Mutating a minibinder against a DUF3363 domain-containing protein

The starting design is a 64-residue minibinder for which the model finds no reliable placement on the target, a DUF3363 domain-containing protein from Erythrobacteraceae. All structures and binding outcomes here are computed predictions, not measurements.

Target: MISTSRLKKAKLLSLGILVTGLTVSTAQAPLQAKQKDDNHYLQELRTCQAETQADERLACFDKAANALVNAADSGDLTIVDREKVRDTRRKLFGFSIPDFGIFGGHVKDRKEENEFKQLDTTIAKVRYGPRGSLILTTQEGAVWEISDAPTRLRSIRAGQKLEIRKGVLNSYFLRINGQPGVKGQRIG

Starting design: MEFFSREMAERFDRRVTPFFREMKRRVKRLGGEERRRARERVDNMQDEAYDFLQFINPDSERRQ

Computed backbone of the complex, before any changes:
């Protein structure tokens, strides 16, 4: 989805008070997910919908439908439920895996765009790690670490709300119960 | 409904493999129980990514 030579770095979002490295970025243009209709099968069907001559319209739809069915039968195309894609995105959130547009090929509404940038979840388990780190397990089973946890986080507990927002350069910020965010990383 | 072409799935596969190889390399620099737990988590993460890859490209072979 990202055009290689025409786009500058993604627009930088400042998420937390503890991220002192989030200075004003001079990144030129925000990273724009170039709107691309990757599904030419739908475009062929759309073309047929505009045809007004009955015989030509039928032939158009027959050809377009056969192409779609053949692609699906051959495995050149796989059709999946959007909810399955969203579920997988939530399971992989925070691993900073380059997706190259596979999870957000067409971001058509604000809710879907938000789910790409942040995860809203609940703390299932809290543990202390070495050197005063804080280890959180989410309801999805994901494990997050806050390496330099402020003392105010010593009172957090299971059941509290956790918002994890993607920052710049694959950084992540964790807001617990609406408090100011702290930098964290997914470790599992 | 989302459509996934074979090309999109193969592009994802080519980028995911070196990412997990690097993660496993980093795990080897840990010691003791921390290394074991980190390896298990990286393996679980890889399994989730490849399960999705197999779901969108069922003809592909699972990667190690």

Each design adds mutations to the template, the best binder so far, and is compared with it. Mutations always refer to the binder.

In the F3L+F4Y+S5T variant, predicted recognition of the target is better. The binder now settles into place, with Y4 pairing its backbone with target T78, as neighboring strands do. Y4 also lies against target V80, V85 and I102 and hydrogen bonds to the I102 backbone, while L3 meets target L42 and I79, and T5 meets target Y41. The three share the credit, and this becomes the template.

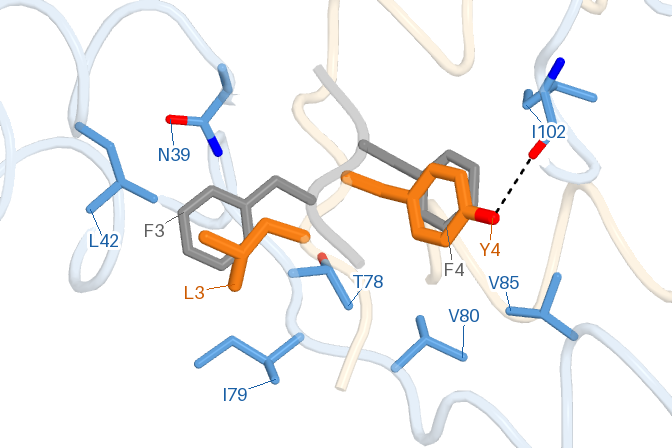
F4Y and F3L near target L42, T78, I79, V80, V85 and I102, with old side chains gray, new ones orange and target residues blue. Only one of the repeated predictions is pictured each time, with dashes for its possible hydrogen bonds; a bond that most other predictions lack is treated as absent in the text.

With F55Y+I56F, predicted binding is greatly diminished. In the template's second helix, F55 rests on target V80 and K84, and I56 on target I102. The mutant has no reliable placement, perhaps because the larger side chains crowd this patch. The template stays.

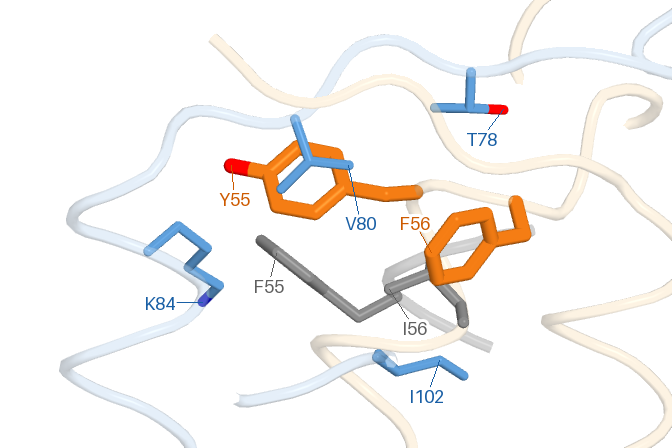
F55Y and I56F near target T78, V80, K84 and I102.

Once F12K+R41E is introduced, binding is expected to decrease. F12, in the first helix, had covered target I102 and F103, whereas R41 only grazed target G188. The placement again becomes uncertain, and either change of charge could be responsible. Neither is kept.

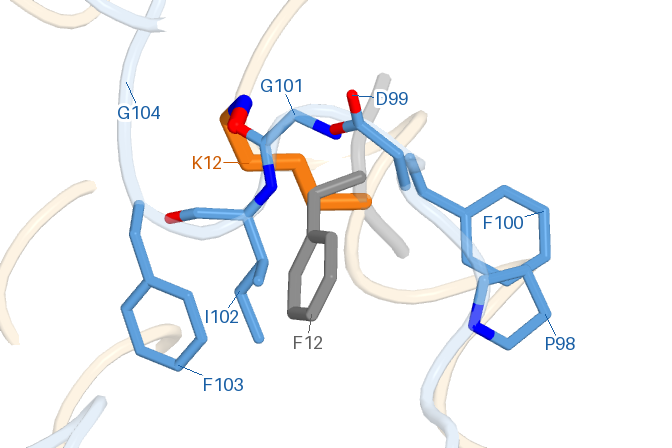
F12K beside the target loop from P98 to G104.

The N44K variant is predicted to be a stronger binder than the template. N44 had no lasting contact, but the longer lysine reaches target F95 and G188 and hydrogen bonds to the G141 backbone. Binder R37 also gains a salt bridge to target E145. These additions seem to outweigh the nearby positive charge of target R186, and K44 is carried forward.

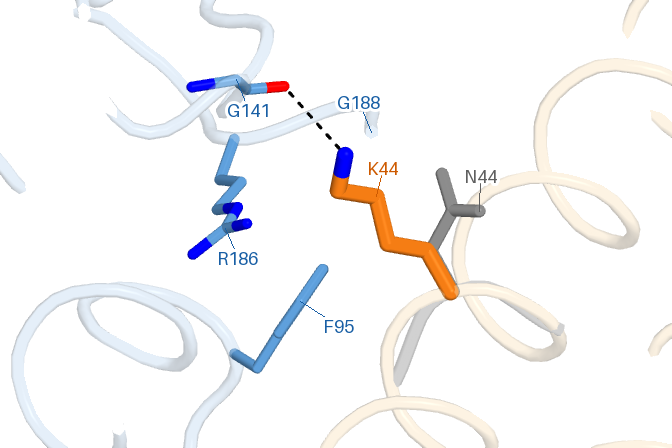
N44K near target F95, G141, R186 and G188, with the old binder laid onto the new pose.

Compared with the template, the binder carrying L3I+M45Y+A49W shows a predicted loss of affinity. I3 trades target I79 for L42, Y45 keeps target F95 but loses I97, and W49 reaches target I102. The binder shifts, parting Y4 from target V85 and F12 from target F103. The added bulk may fit poorly, and all three are dropped.

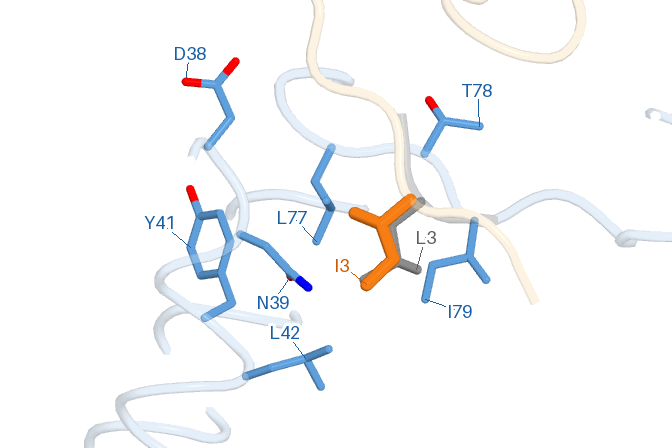
L3I near target L42, L77 and I79.

In the R37K+E48R variant, modelled recognition is poorer. K37 does not maintain the salt bridge to target E145, and R48 leaves target K91 and L92, where E48 had rested. Repulsion between R48 and K91 is a plausible contributor. The binder moves, K44 loses its hydrogen bond, and the template stands.

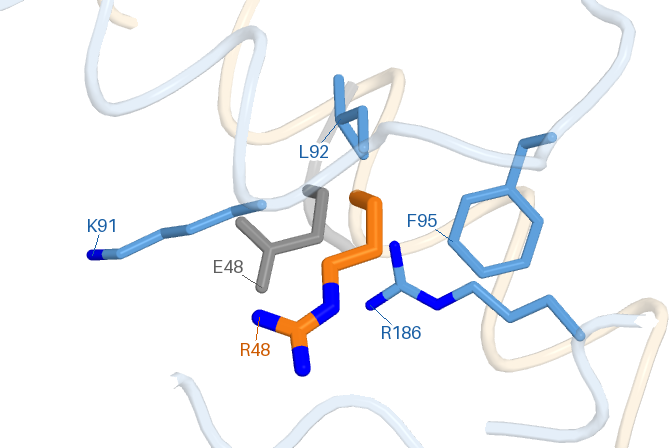
E48R near target K91, L92, F95 and R186.

With M8Q, predicted binding is diminished. M8, in the first helix, lay against target D38 and I102, which the more polar glutamine only brushes. The binder shifts, gaining contacts with target F95 through F19 and M23 but losing the R37 salt bridge. On this template methionine appears to support the better placement, so it stays.

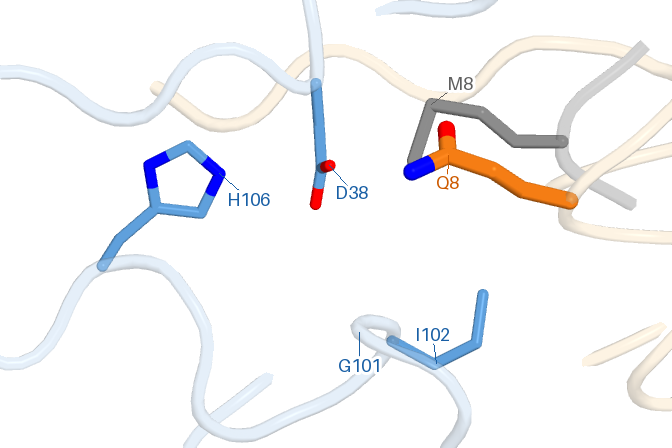
M8Q near target D38, G101, I102 and H106.

Once E2F+M8E is introduced, binding is expected to fall. F2 retains the strand's backbone bond to target V80 but cannot form E2's salt bridge with target R82. E8 scarcely reaches target I102 and loses D38, whose negative charge may repel it. The binder shifts, and the pair is discarded.

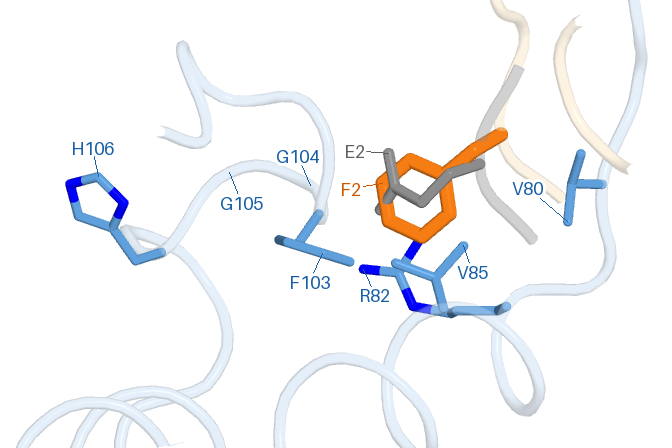
E2F near target V80, R82, V85 and G104.

The L3I+Y4F variant is predicted to bind more weakly than the template. I3 keeps target L77 but loses I79. F4 still pairs with target T78, yet no longer touches target I102 or bonds to its backbone. This suggests a role for the tyrosine hydroxyl, although L3I may share the blame. L3 and Y4 remain.

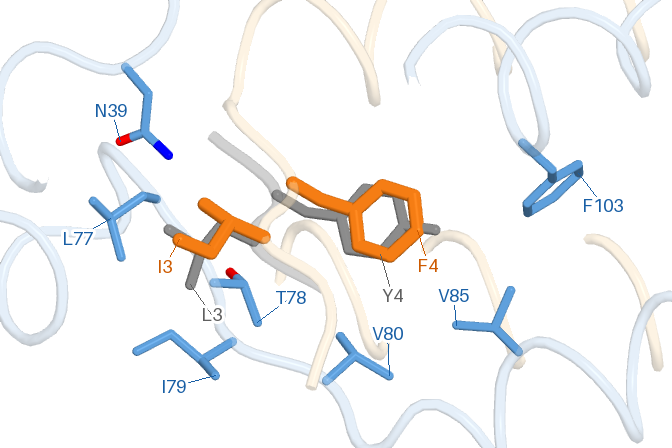
Y4F and L3I near target L77, T78, I79, V80 and V85.

Relative to the template, the binder carrying R6K+E48I shows a large predicted gain in affinity. K6 keeps the backbone bond to target D76 but gives up arginine's salt bridge there and its bonds to target S74 and G75. I48 touches target K91 and L92, as E48 did, and V16 gains target F100, while the R37 salt bridge disappears. The contacts alone hardly explain the gain, but isoleucine may better suit the leucine and the lysine's hydrocarbon stem. This is the new template.

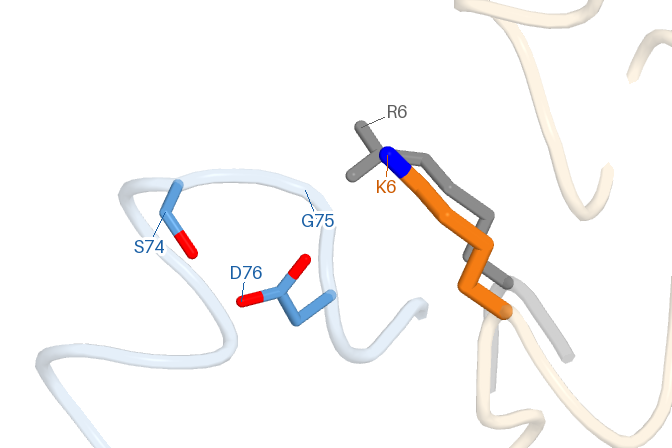
R6K near target S74, G75 and D76.

In the F52Y+P58K variant, predicted recognition is poorer. Y52 retains F52's contacts with target V85, T88, I102 and F103 and adds K84. In the loop after the second helix, P58 grazed target T78, whereas K58 meets target G75. Y4 loses target V85. A hydroxyl in a largely nonpolar site or a looser loop could be the cost, and neither mutation is kept.

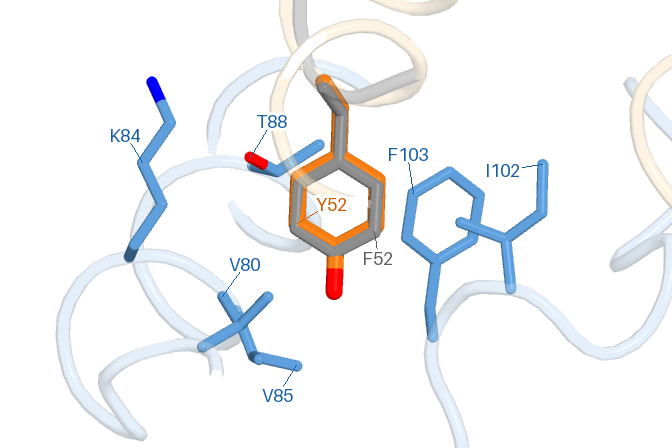
F52Y near target K84, V85, T88, I102 and F103.

With E2F+F12E, predicted binding is roughly preserved. F2 forfeits the salt bridge to target R82, and E12 keeps target I102 but loses F100 and F103. Binder F19 and L53 pick up target F100 and I102, respectively, which may compensate. The template is unchanged.

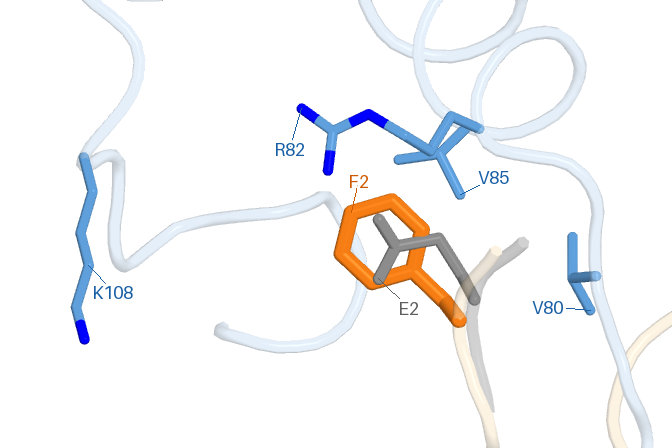
E2F near target V80, R82, V85 and K108.

Once M8H+F12M+M45I is introduced, binding is expected to stay about level. H8 adds a hydrogen bond to the target G101 backbone, M12 lies against target G101 and I102, and I45 retains target F95 and I97. F19 and F20 gain target F100, but Y4 and I56 lose target I102. Gains and losses appear to cancel, leaving the template in place.

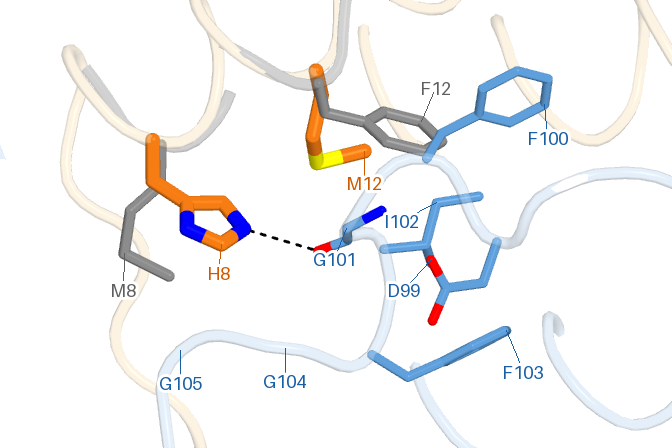
F12M and M8H near target F100, G101, I102 and F103.

The F12E+F55S variant is predicted to bind much like the template. E12 again touches only target I102, with F19 and L53 filling in, and the small S55 just skims target V80 and K84. Neither aromatic ring seems essential here, but the template is retained.

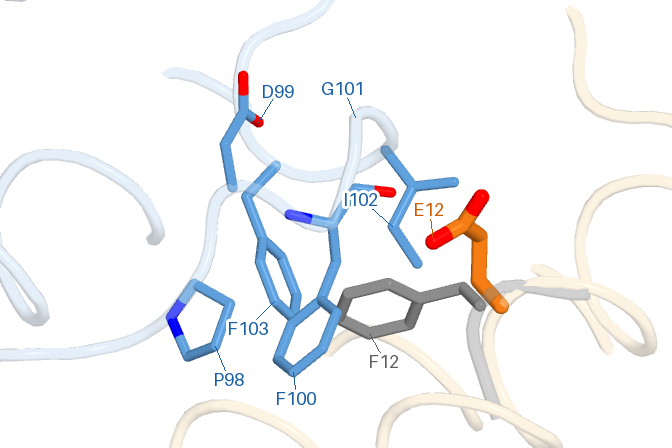
F12E beside the target loop from P98 to F103.

Compared with the template, the binder carrying E2F+I48E shows a predicted loss of affinity. F2 exchanges the salt bridge for contacts with target G104 and V107. E48 still meets target K91 and L92, but F12 and V16 lose target F100. Since E2F was tolerated alongside F12E, suspicion falls mainly on removing I48. Both mutations are dropped.

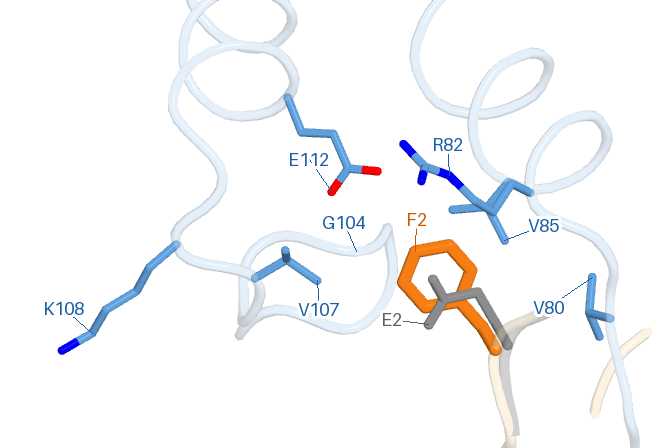
E2F near target V80, R82, V85, G104 and V107.

In the Y4M+I48P variant, modelled recognition is far poorer. M4 preserves the strand pairing but loses target V85 and the hydrogen bond to target I102. P48 still touches target K91 and L92, but proline lacks a backbone NH and may distort the helix. Either could be costly, and the template stands.

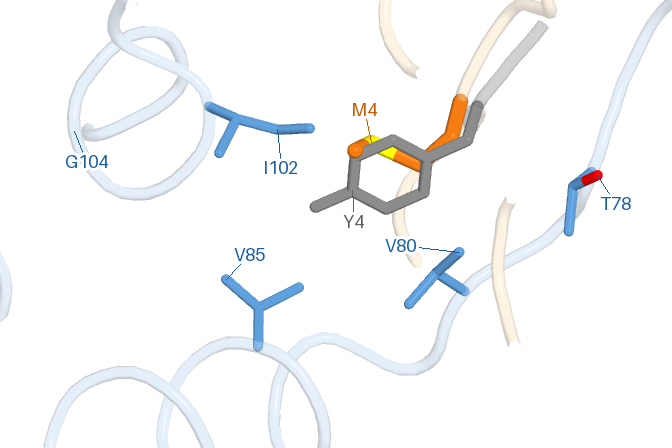
Y4M near target T78, V80, V85 and I102.

With M8Q+F12S, predicted binding is enhanced. Q8 hydrogen bonds to the backbone of target G101, where M8 only grazed D38 and I102. S12 gives up target F103 but bonds to the F100 backbone. F19 and L53 gain target F100 and I102, and R37 recovers its salt bridge. M8Q alone was unfavorable on an earlier template, so its effect probably depends on context, perhaps on the room that serine leaves for the target loop. This becomes the template.

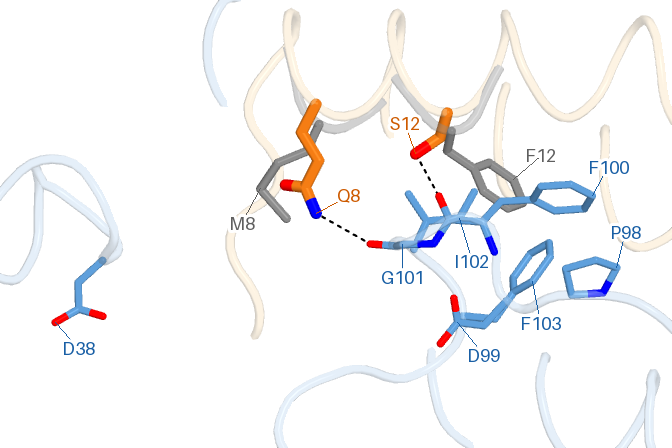
F12S and M8Q near target F100, G101, I102 and F103.

Once V42I+F55I is introduced, binding is expected to remain about the same. Position 42 makes no lasting target contact with either side chain. I55 keeps target K84 and loses V80, which F52 picks up, while S12 loses some packing against the target loop. Neither mutation is adopted.

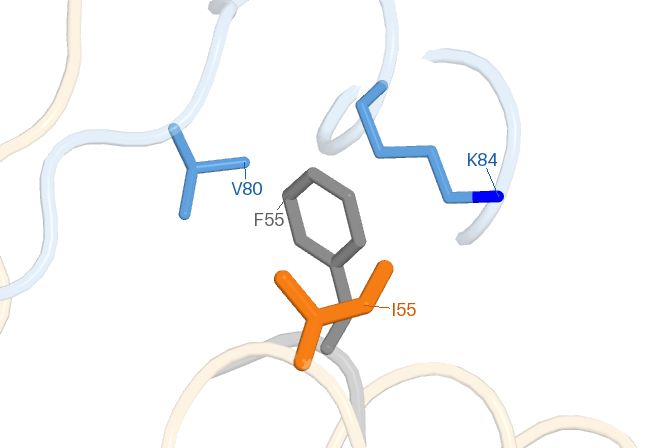
F55I near target V80 and K84.

The best design overall is F3L+F4Y+S5T+R6K+M8Q+F12S+N44K+E48I. It has a confidently modelled interface and is predicted to bind far better than the starting design.

Final design: MELYTKEQAERSDRRVTPFFREMKRRVKRLGGEERRRARERVDKMQDIAYDFLQFINPDSERRQ

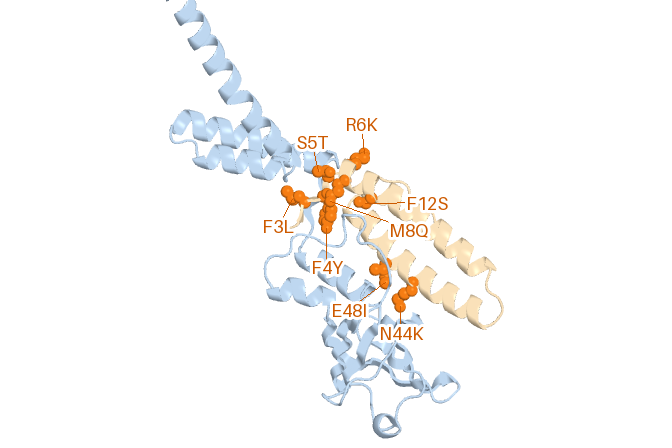
The final complex, with the target pale blue, the binder pale orange and side chains that differ from the start as orange spheres.

The predictions favor a binder whose N-terminal segment pairs with the backbone of target D76, T78 and V80, with leucine at position 3 and tyrosine at 4 to provide both packing and a hydrogen bond. Along the first helix, they favor polar Q8 together with small S12 to engage the target backbone at G101 and F100, with V16 and F19 covering the F100 side chain.

On the second helix, the preferred pattern is lysine at 44 reaching target G141, and nonpolar M45, I48, F52 and I56 against target L92, F95, I97, I102 and F103. Positions 42 and 55 appear more forgiving. Changes to avoid, with the caveat that they were tried only in combinations, are replacing L3 or Y4, placing a charge or proline at 48, and enlarging the side chains at 45, 49, 52 or 56.